ClpS, the adaptor that delivers N-end rule substrates to the bacterial ClpAP protease, poses a problem of mixed chemistry. At this largely helical site, methionine, leucine and tyrosine lie among charged and polar side chains, so a binder must cover greasy surface without stranding groups that need hydrogen bonds. The binder here is a nanobody, and each chain is numbered sequentially, not by an antibody scheme. All structures and outcomes come from computation, not from experiment.

Target sequence: MGKTSDRLDEQHLAEEQVKDAVRPPSMYKVILINDDYTPMEFVIDVLQKFFSYDVERATQLMLRVHYQGKAVCGIYTAEVAETKAVHVNRYARENEHPLLCTLEKA

Starting nanobody: QWQLVESGGGLVQAGGSLRLSCTASGFTFSELIMGWYRQTAGNEREWVAFILPTGIRVYADSVKGRFTISRDNAKNTVYLQMNSLKPEDTAVYYCAADYWNGPGEQHWGQGTPVTVSS

Folding the sequences together gives this model.
């Protein structure tokens, strides 16, 4: 669906000189997992509400979840990623949907 | 038993227009996500446009502003209006249908070839 790939971007200037340089914080992917019951409109709502996508981009990402089984919604530090996953999962359950948001180290 | 039948493909000069149609039977059409994909020889099918049951339309960046997807639920038909065609739009175009509340299985038509000459 989309042609998105994420890369760690911290390689640029300092890597040639110091192998033990200060490392960036670990980053985590926040991922939505497809299921057969959550309505498409709810997935779009989640993407807009918690990840700030406009309706067109939220819809593209929802279709990626639908056709590819999962999609990365964003990449954040561990604390932010965990908070987003907790909030999404709570919101889904409050609305009686099985939608699952999970984390994966980037 | 379902059927998806595309039509409207053909040969057209660059800068020209074509309108593709896809008629669906054997579905509850108003509940379908309808889409168009395209494929060139030796490559995987690539997404072009979708239209949701709600009417939301999405387009691949390469066609945005030139292609318009629409649906007519009374005729069980989805359309792709292709304007300002370029040689790189040359492909076999496939209609796709899918129910959101299923396993993500798309149903495909046989395809309609489009050739854009320079």
């Amino acid at each position: 669906m989309g042609k998105t790939s994420d890369r760690l971007d911290e390689q640029h200037l300092a890597e040639e000189q110091v192998k033990d340089a200060v490392r960036p914080p670990s980053m985590y992917k926040v991922i939505l997992i497809n299921d057969d019951y959550t309505p498409m409109e709810f997935v779009i709502d989640v993407l807009q509400k918690f990840f700030s996508y406009d309706v067109e981009r939220a819809t593209q990402l929802m279709l990626r979840v639908h056709y590819q089984g999962k999609a990365v919604c964003g990449i954040y530090t561990a604390e932010v990623a965990e908070t987003k996953a907790v909030h999404v999962n709570r919101y889904a359950r409050e609305n009686e949907h099985p939608l699952l948001c999970t984390l994966e180290k980037a | 038993q379902w059927q998806l039948v595309e039509s409207g493909g053909g040969l057209v000069q660059a800068g020209g227009s074509l309108r593709l149609s896809c008629t669906a039977s054997g579905f509850t059409f108003s509940e379908l996500i309808m889409g168009w994909y395209r494929q060139t020889a030796g490559n995987e099918r690539e997404w072009v446009a979708f239209i949701l049951p709600t009417g939301i339309r999405v387009y691949a960046d390469s066609v945005k502003g030139r292609f318009t997807i629409s649906r007519d639920n009374a005729k069980n038909t989805v359309y792709l209006q292709m304007n300002s065609l370029k040689p790189e739009d040359t492909a076999v175009y496939y209609c796709a249908a899918d129910y959101w509340n299923g396993p993500g299985e798309q149903h495909w038509g046989q395809g309609t070839p489009v050739t854009v000459s320079s």

In the initial working design, CDR2 residues F50, L52, I56 and V58 cover target T59, Q60, L63 and Y67. CDR3 reaches target M40, M62, H66 and Y67, while framework D61 and K64 form salt bridges with target R57 and E56, respectively. Mutations always refer to the nanobody.

## Candidate 1

F50→L + Q106→Y changes two residues resting on target Y67, with F50 also covering target L63. The candidate scores far below the working design and has no reliable modelled pose. Losing the F50 ring may be costly, but the two effects cannot be separated.

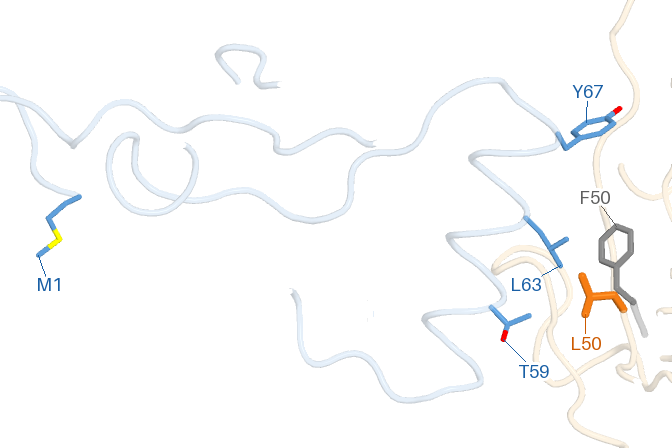
F50→L near target T59, L63 and Y67, with the old side chain gray, the new one orange and target residues blue. Dashes in these pictures mark polar contacts in a single prediction; the text goes by what most predictions agree on, which may be fewer bonds.

## Candidate 2

P53→V + G102→H replaces a proline with no lasting target contact and a glycine that grazes target H66. Predicted binding is much weaker, and the pose is uncertain. Such sparse contacts do not explain the loss; altered loop shape might.

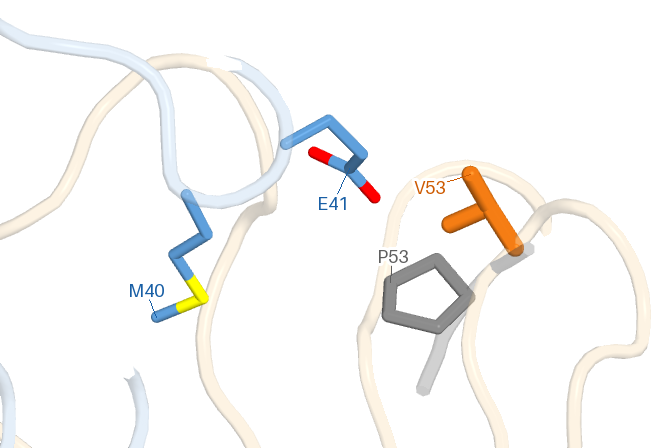
P53→V beside target M40 and E41.

## Candidate 3

In L52→F + N101→L, the original leucine lies against target T59 and the asparagine skims target D36. The pair is predicted to diminish binding sharply, leaving no dependable pose. Position 52 may need leucine's particular shape, or position 101 a small polar group.

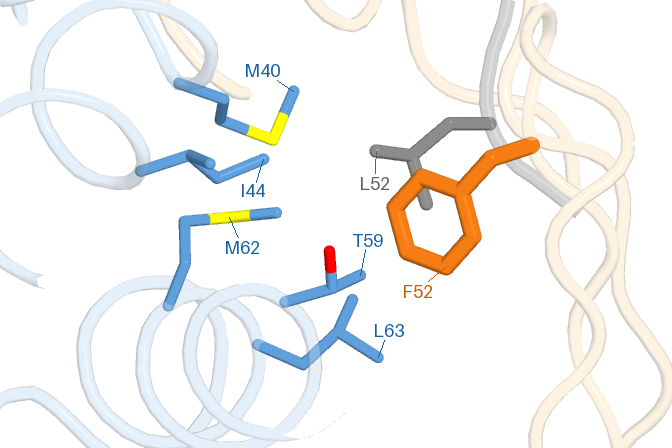
L52→F among target M40, I44, T59, M62 and L63.

## Candidate 4

P53→Y + Y99→L alters two peripheral residues: P53 has no stable partner, and Y99 only brushes target H66. This candidate scores below the working design. Y53 finds no regular partner either, L99 grazes target M40, and binder N101 gains hydrogen bonds to target E41 and the M40 backbone. These contacts do not account for the decline.

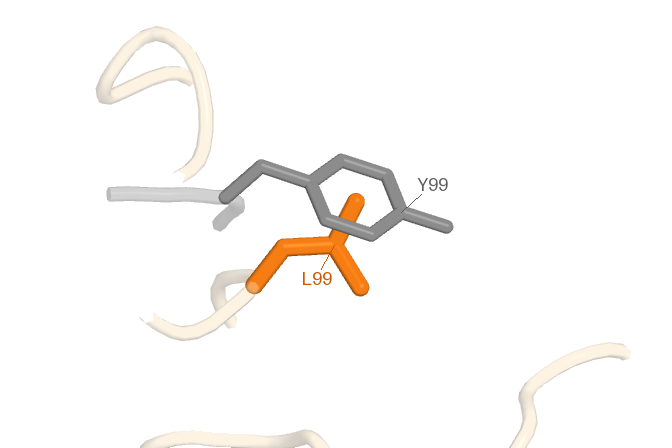
Y99→L, with no target residue near enough to draw.

## Candidate 5

P53→L + Y59→W changes the same proline and a tyrosine whose backbone hydrogen-bonds to target Q60. The variant is predicted to bind far more weakly and cannot be placed reliably. Removing proline's constraint or adding a bulky indole could disturb CDR2.

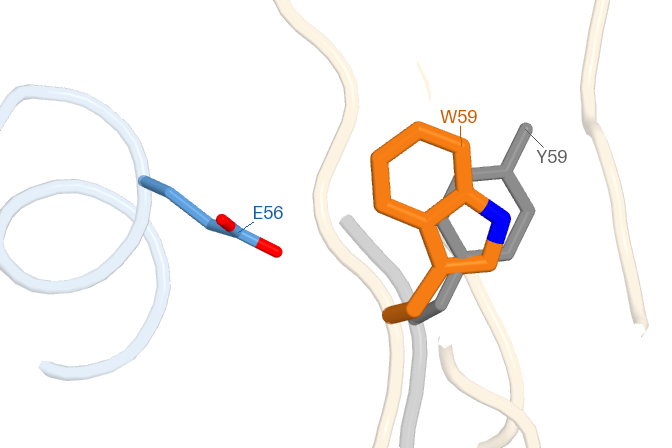
Y59→W near target E56.

## Candidate 6

L52→W + G104→A enlarges the leucine on target T59 and a glycine lightly touching target H66 and Y67. It scores far below the working design, without a trustworthy pose. As in candidate 3, a ring may fit poorly at position 52, though the alanine could also contribute.

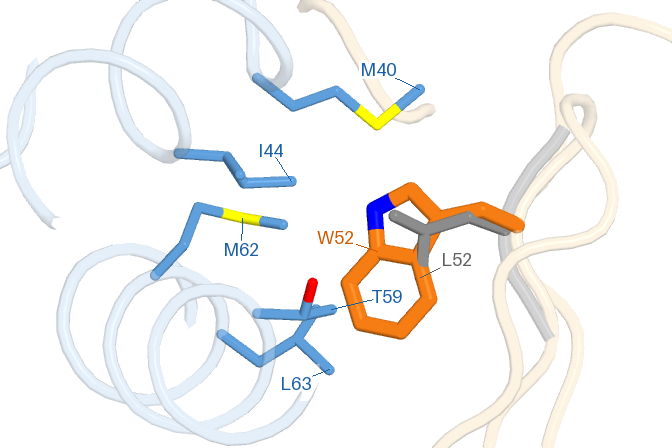
L52→W laid onto the earlier pose, among target M40, I44, T59, M62 and L63.

## Candidate 7

V58→A + D98→P replaces a valine covering target T59 and Q60 and an aspartate hydrogen-bonded to target H66 and Y67. Predicted binding diminishes greatly, and no clear pose emerges. Alanine offers less packing surface, while proline may force an awkward bend on CDR3.

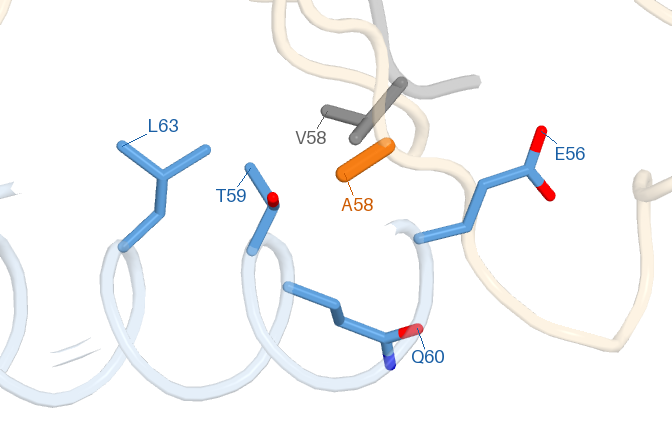
V58→A facing target E56, T59, Q60 and L63.

## Candidate 8

D98→P + Q106→R changes that aspartate and the glutamine, both in contact with target Y67. The candidate scores far below the working design, its pose unresolved. Proline at 98 is shared with candidate 7, which makes backbone restriction a plausible cause without isolating it.

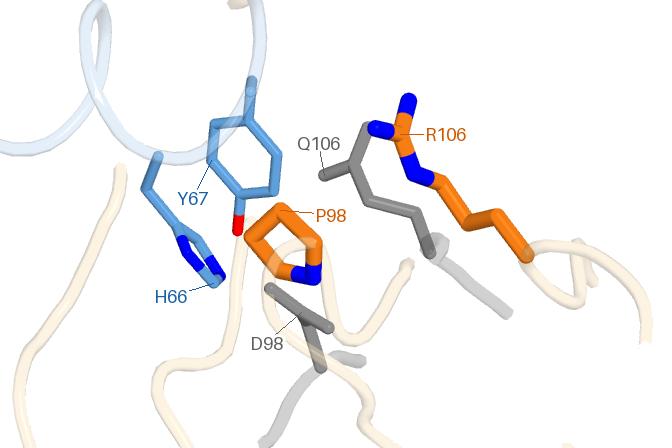
D98→P + Q106→R laid onto the earlier pose, beside target H66 and Y67.

## Candidate 9

I33→A + P53→Y trims a CDR1 residue that skims target L63, H66 and Y67 and replaces the unengaged proline. Binding is predicted to be much weaker, with no convincing pose. Candidate 4 keeps a pose with the same tyrosine, hinting that I33 matters more than its faint contacts suggest.

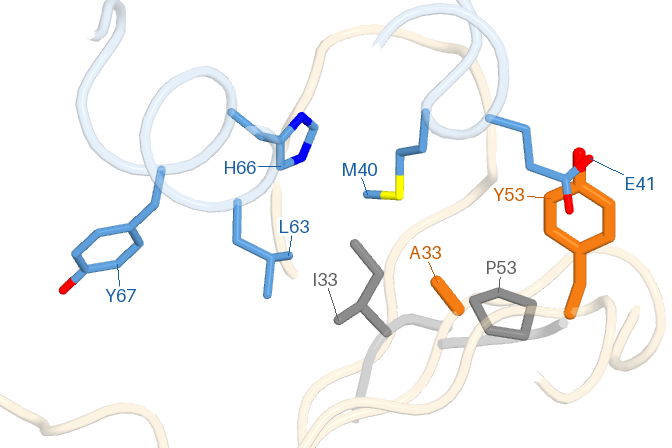
I33→A + P53→Y with target M40, E41, L63, H66 and Y67.

## Candidate 10

D98→G + G104→S removes the carboxylate bonded to target H66 and Y67 and adds a hydroxyl where glycine merely grazes them. The pair is predicted to boost binding and becomes the working design.

G98 hardly reaches Y67, but S104 rests against H66 and hydrogen-bonds to its backbone. Binder L52 also gains contact with target L63. Serine may anchor the loop with little added bulk, although glycine's flexibility could help too.

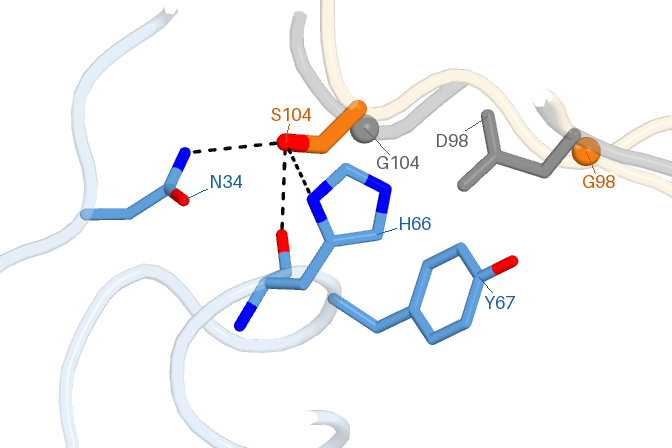
D98→G + G104→S near target N34, H66 and Y67.

## Candidate 11

G98→D + W100→F restores the aspartate where glycine brushes target Y67. It also shrinks a tryptophan that now covers target P39, M40, M62 and H66 and hydrogen-bonds to the T38 backbone. The candidate scores above the working design and replaces it, keeping S104.

D98 recovers its hydrogen bonds to H66 and Y67, and F100 lies on target M40 and E41. Binder I33 shifts from target L63 to M40, N101 bonds to the M40 backbone, and P103 meets target D36. Binder L52 and P53 lose their respective contacts with L63 and M40. The smaller ring may let CDR3 settle more comfortably, but the restored aspartate could share the credit.

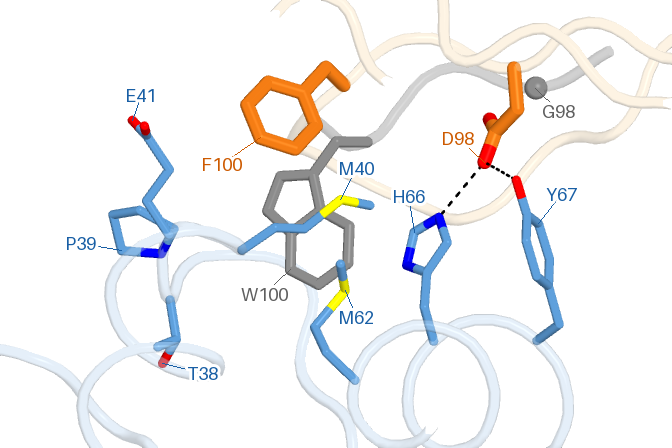
G98→D + W100→F with target T38, P39, M40, E41, M62, H66 and Y67.

## Candidate 12

Y59→T + G102→R changes the tyrosine whose backbone bonds to target Q60 and a glycine that skims target D36 and H66. This variant is predicted to bind more tightly, and both mutations are carried forward.

The backbone of binder T59 now bonds to target E56. R102 only brushes target M40 and H66, but its neighbor N101 gains a hydrogen bond to target E41. Since the arginine forms no salt bridge with the target, the benefit may come from repositioning either loop.

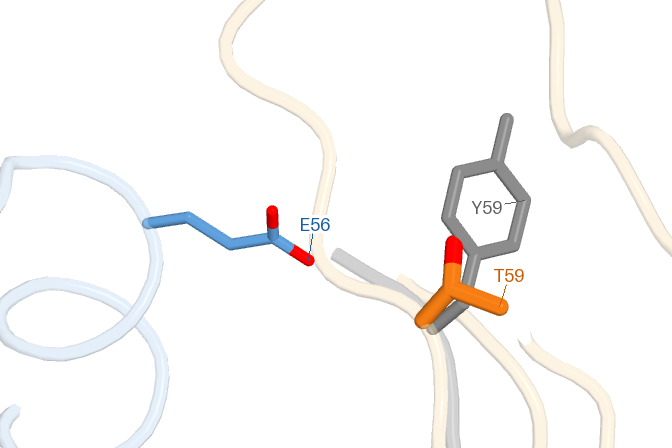
Y59→T beside target E56.

## Candidate 13

L52→I + N101→R alters the leucine on target T59 and an asparagine that nestles against target P39 and M40, bonding to E41 and the M40 backbone. It scores far below the working design.

R101 forms a salt bridge with E41 and I52 adds target L63, but the pose shifts. Binder W47, F50 and V58 lose target Q60, L63 and T59, respectively. A new charge pair apparently cannot repay the lost packing and backbone hydrogen bond.

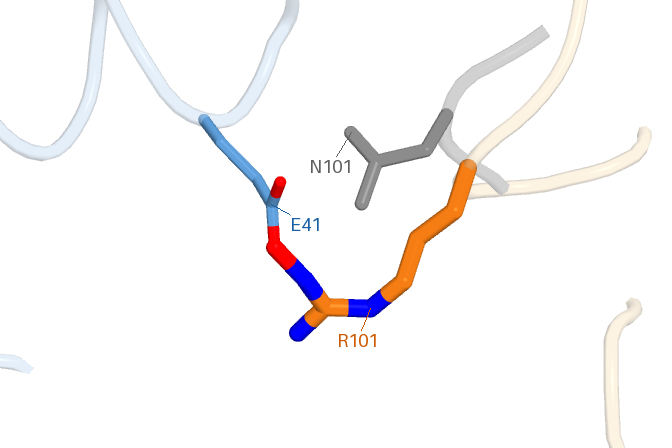
N101→R beside target E41, with the old binder laid onto the new pose.

## Candidate 14

I33→T + L52→I changes the residues lying on target M40 and T59, respectively. The mutations are predicted to diminish binding greatly.

Both keep those partners, with T33 adding target Y67 and I52 adding target L63. Yet the pose moves, binder W47 trades target Q60 for Q68, and binder T59 loses its bond to target E56. Both I52 variants shift, suggesting that branching near the backbone fits poorly here, though neither tests it alone.

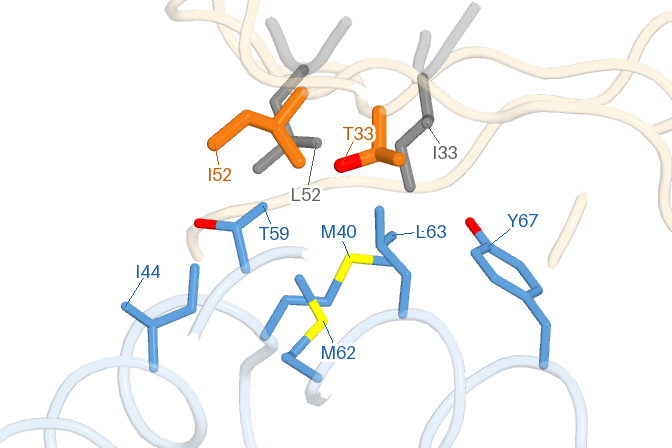
I33→T + L52→I among target M40, T59, L63 and Y67.

## Candidate 15

F100→W + Q106→R enlarges the ring on target M40 and E41 and puts a charge where glutamine meets target Y67. The candidate is predicted to bind much more weakly.

W100 makes backbone-to-backbone hydrogen bonds with M40 and E41, and R106 stays on Y67. CDR3 gains other contacts, but binder W47, I56 and T59 lose theirs with target Q60, T59 and E56. Accommodating the larger residues may pull the other side of the interface away.

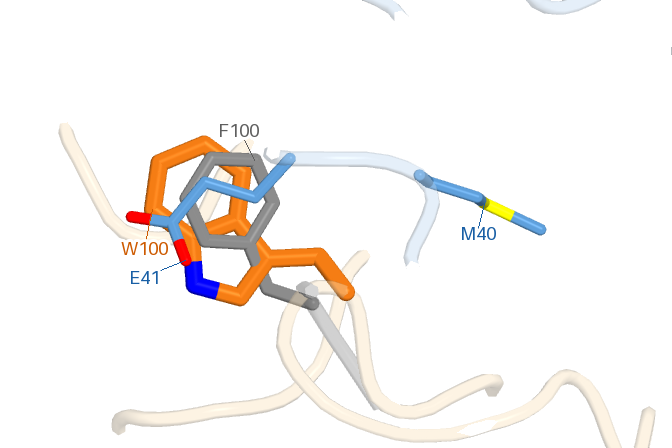
F100→W near target M40 and E41, with the old binder laid onto the new pose.

## Candidate 16

V58→A + F100→W shortens the valine spanning target E56, T59 and Q60 and again enlarges the ring on target M40 and E41. The result scores far below the working design.

W100 keeps both partners, but A58 no longer reaches target T59. Binder F50 leaves target Y67 and picks up target T59 and Q60, perhaps filling the space that valine vacates. Either mutation could drive the loss.

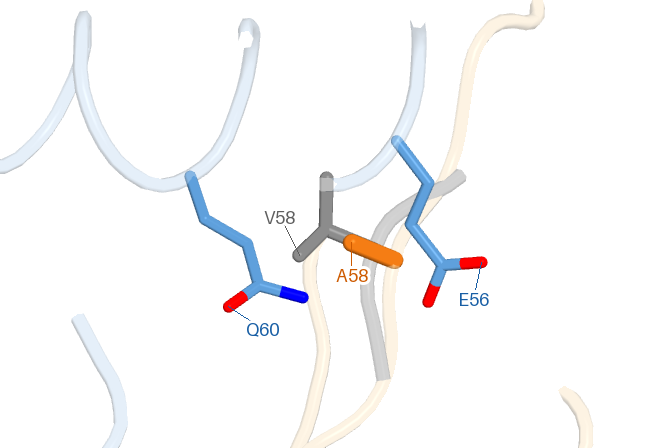
V58→A near target E56 and Q60, with the old binder laid onto the new pose.

## Candidate 17

F100→L + S104→P replaces the ring on target M40 and E41 and the serine against target H66 and Y67. Predicted binding diminishes steeply.

L100 bonds through its backbone to M40 and E41 but packs against only M40, while P104 touches target D36, Y37 and H66. Binder N101 loses its bond to E41, and P103 leaves D36. Losing the flat ring or stiffening the backbone probably rearranges CDR3 unfavorably.

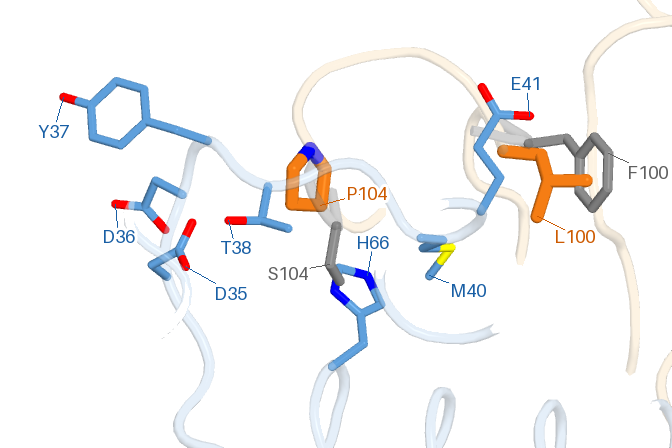
F100→L + S104→P near target D36, Y37, M40, E41 and H66, with the old binder laid onto the new pose.

## Candidate 18

R57→S + N101→L changes a binder arginine that grazes target E56 and the asparagine bonded to target M40 and E41. The candidate scores far below the working design and yields no reliable pose. Leucine cannot reproduce the amide's hydrogen bonds, a likely cost, and removing positive charge near E56 may add to it.

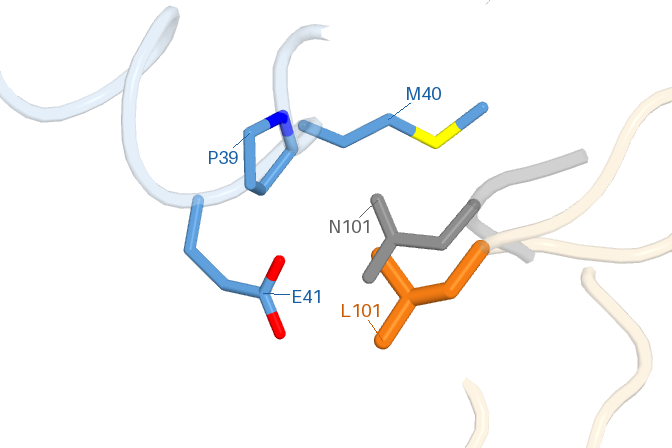
N101→L laid onto the earlier pose, beside target P39, M40 and E41.

## What the predictions favor

The best design is candidate 12, which scores far above the start and has a confidently modelled interface. Relative to the start, it carries Y59→T + W100→F + G102→R + G104→S.

Final sequence: QWQLVESGGGLVQAGGSLRLSCTASGFTFSELIMGWYRQTAGNEREWVAFILPTGIRVTADSVKGRFTISRDNAKNTVYLQMNSLKPEDTAVYYCAADYFNRPSEQHWGQGTPVTVSS

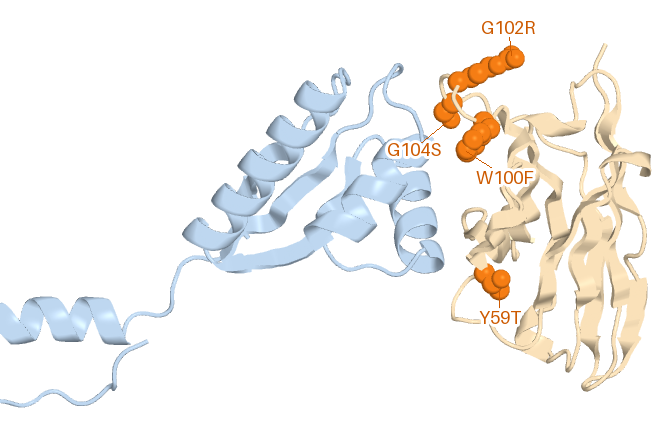
The final complex, with ClpS pale blue, the nanobody pale orange and side chains that differ from the start as orange spheres.

Along the target helix from V55 to Y67, the predictions favor closely fitted hydrophobic residues: aromatic W47 and F50 with aliphatic L52, I56 and V58. Beside them, binder D61 and K64 complement the charges of target R57 and E56, and the backbone of binder T59 bonds to E56.

Around target M40 and E41, they favor hydrophobic I33, a phenyl ring at 100 and a short hydrogen-bonding amide at 101. Target H66 and Y67 suit the polar set of D98, S104 and Q106, although glycine at 98 is tolerated alongside S104.

Because the mutations come in pairs, the cautions about single positions are inferences. The predictions disfavor replacing L52, P53 or N101, shrinking I33, F50 or V58, and placing proline at 98 or 104 or arginine at 106. They also disfavor new contacts gained at the expense of the packing around target T59 and Q60.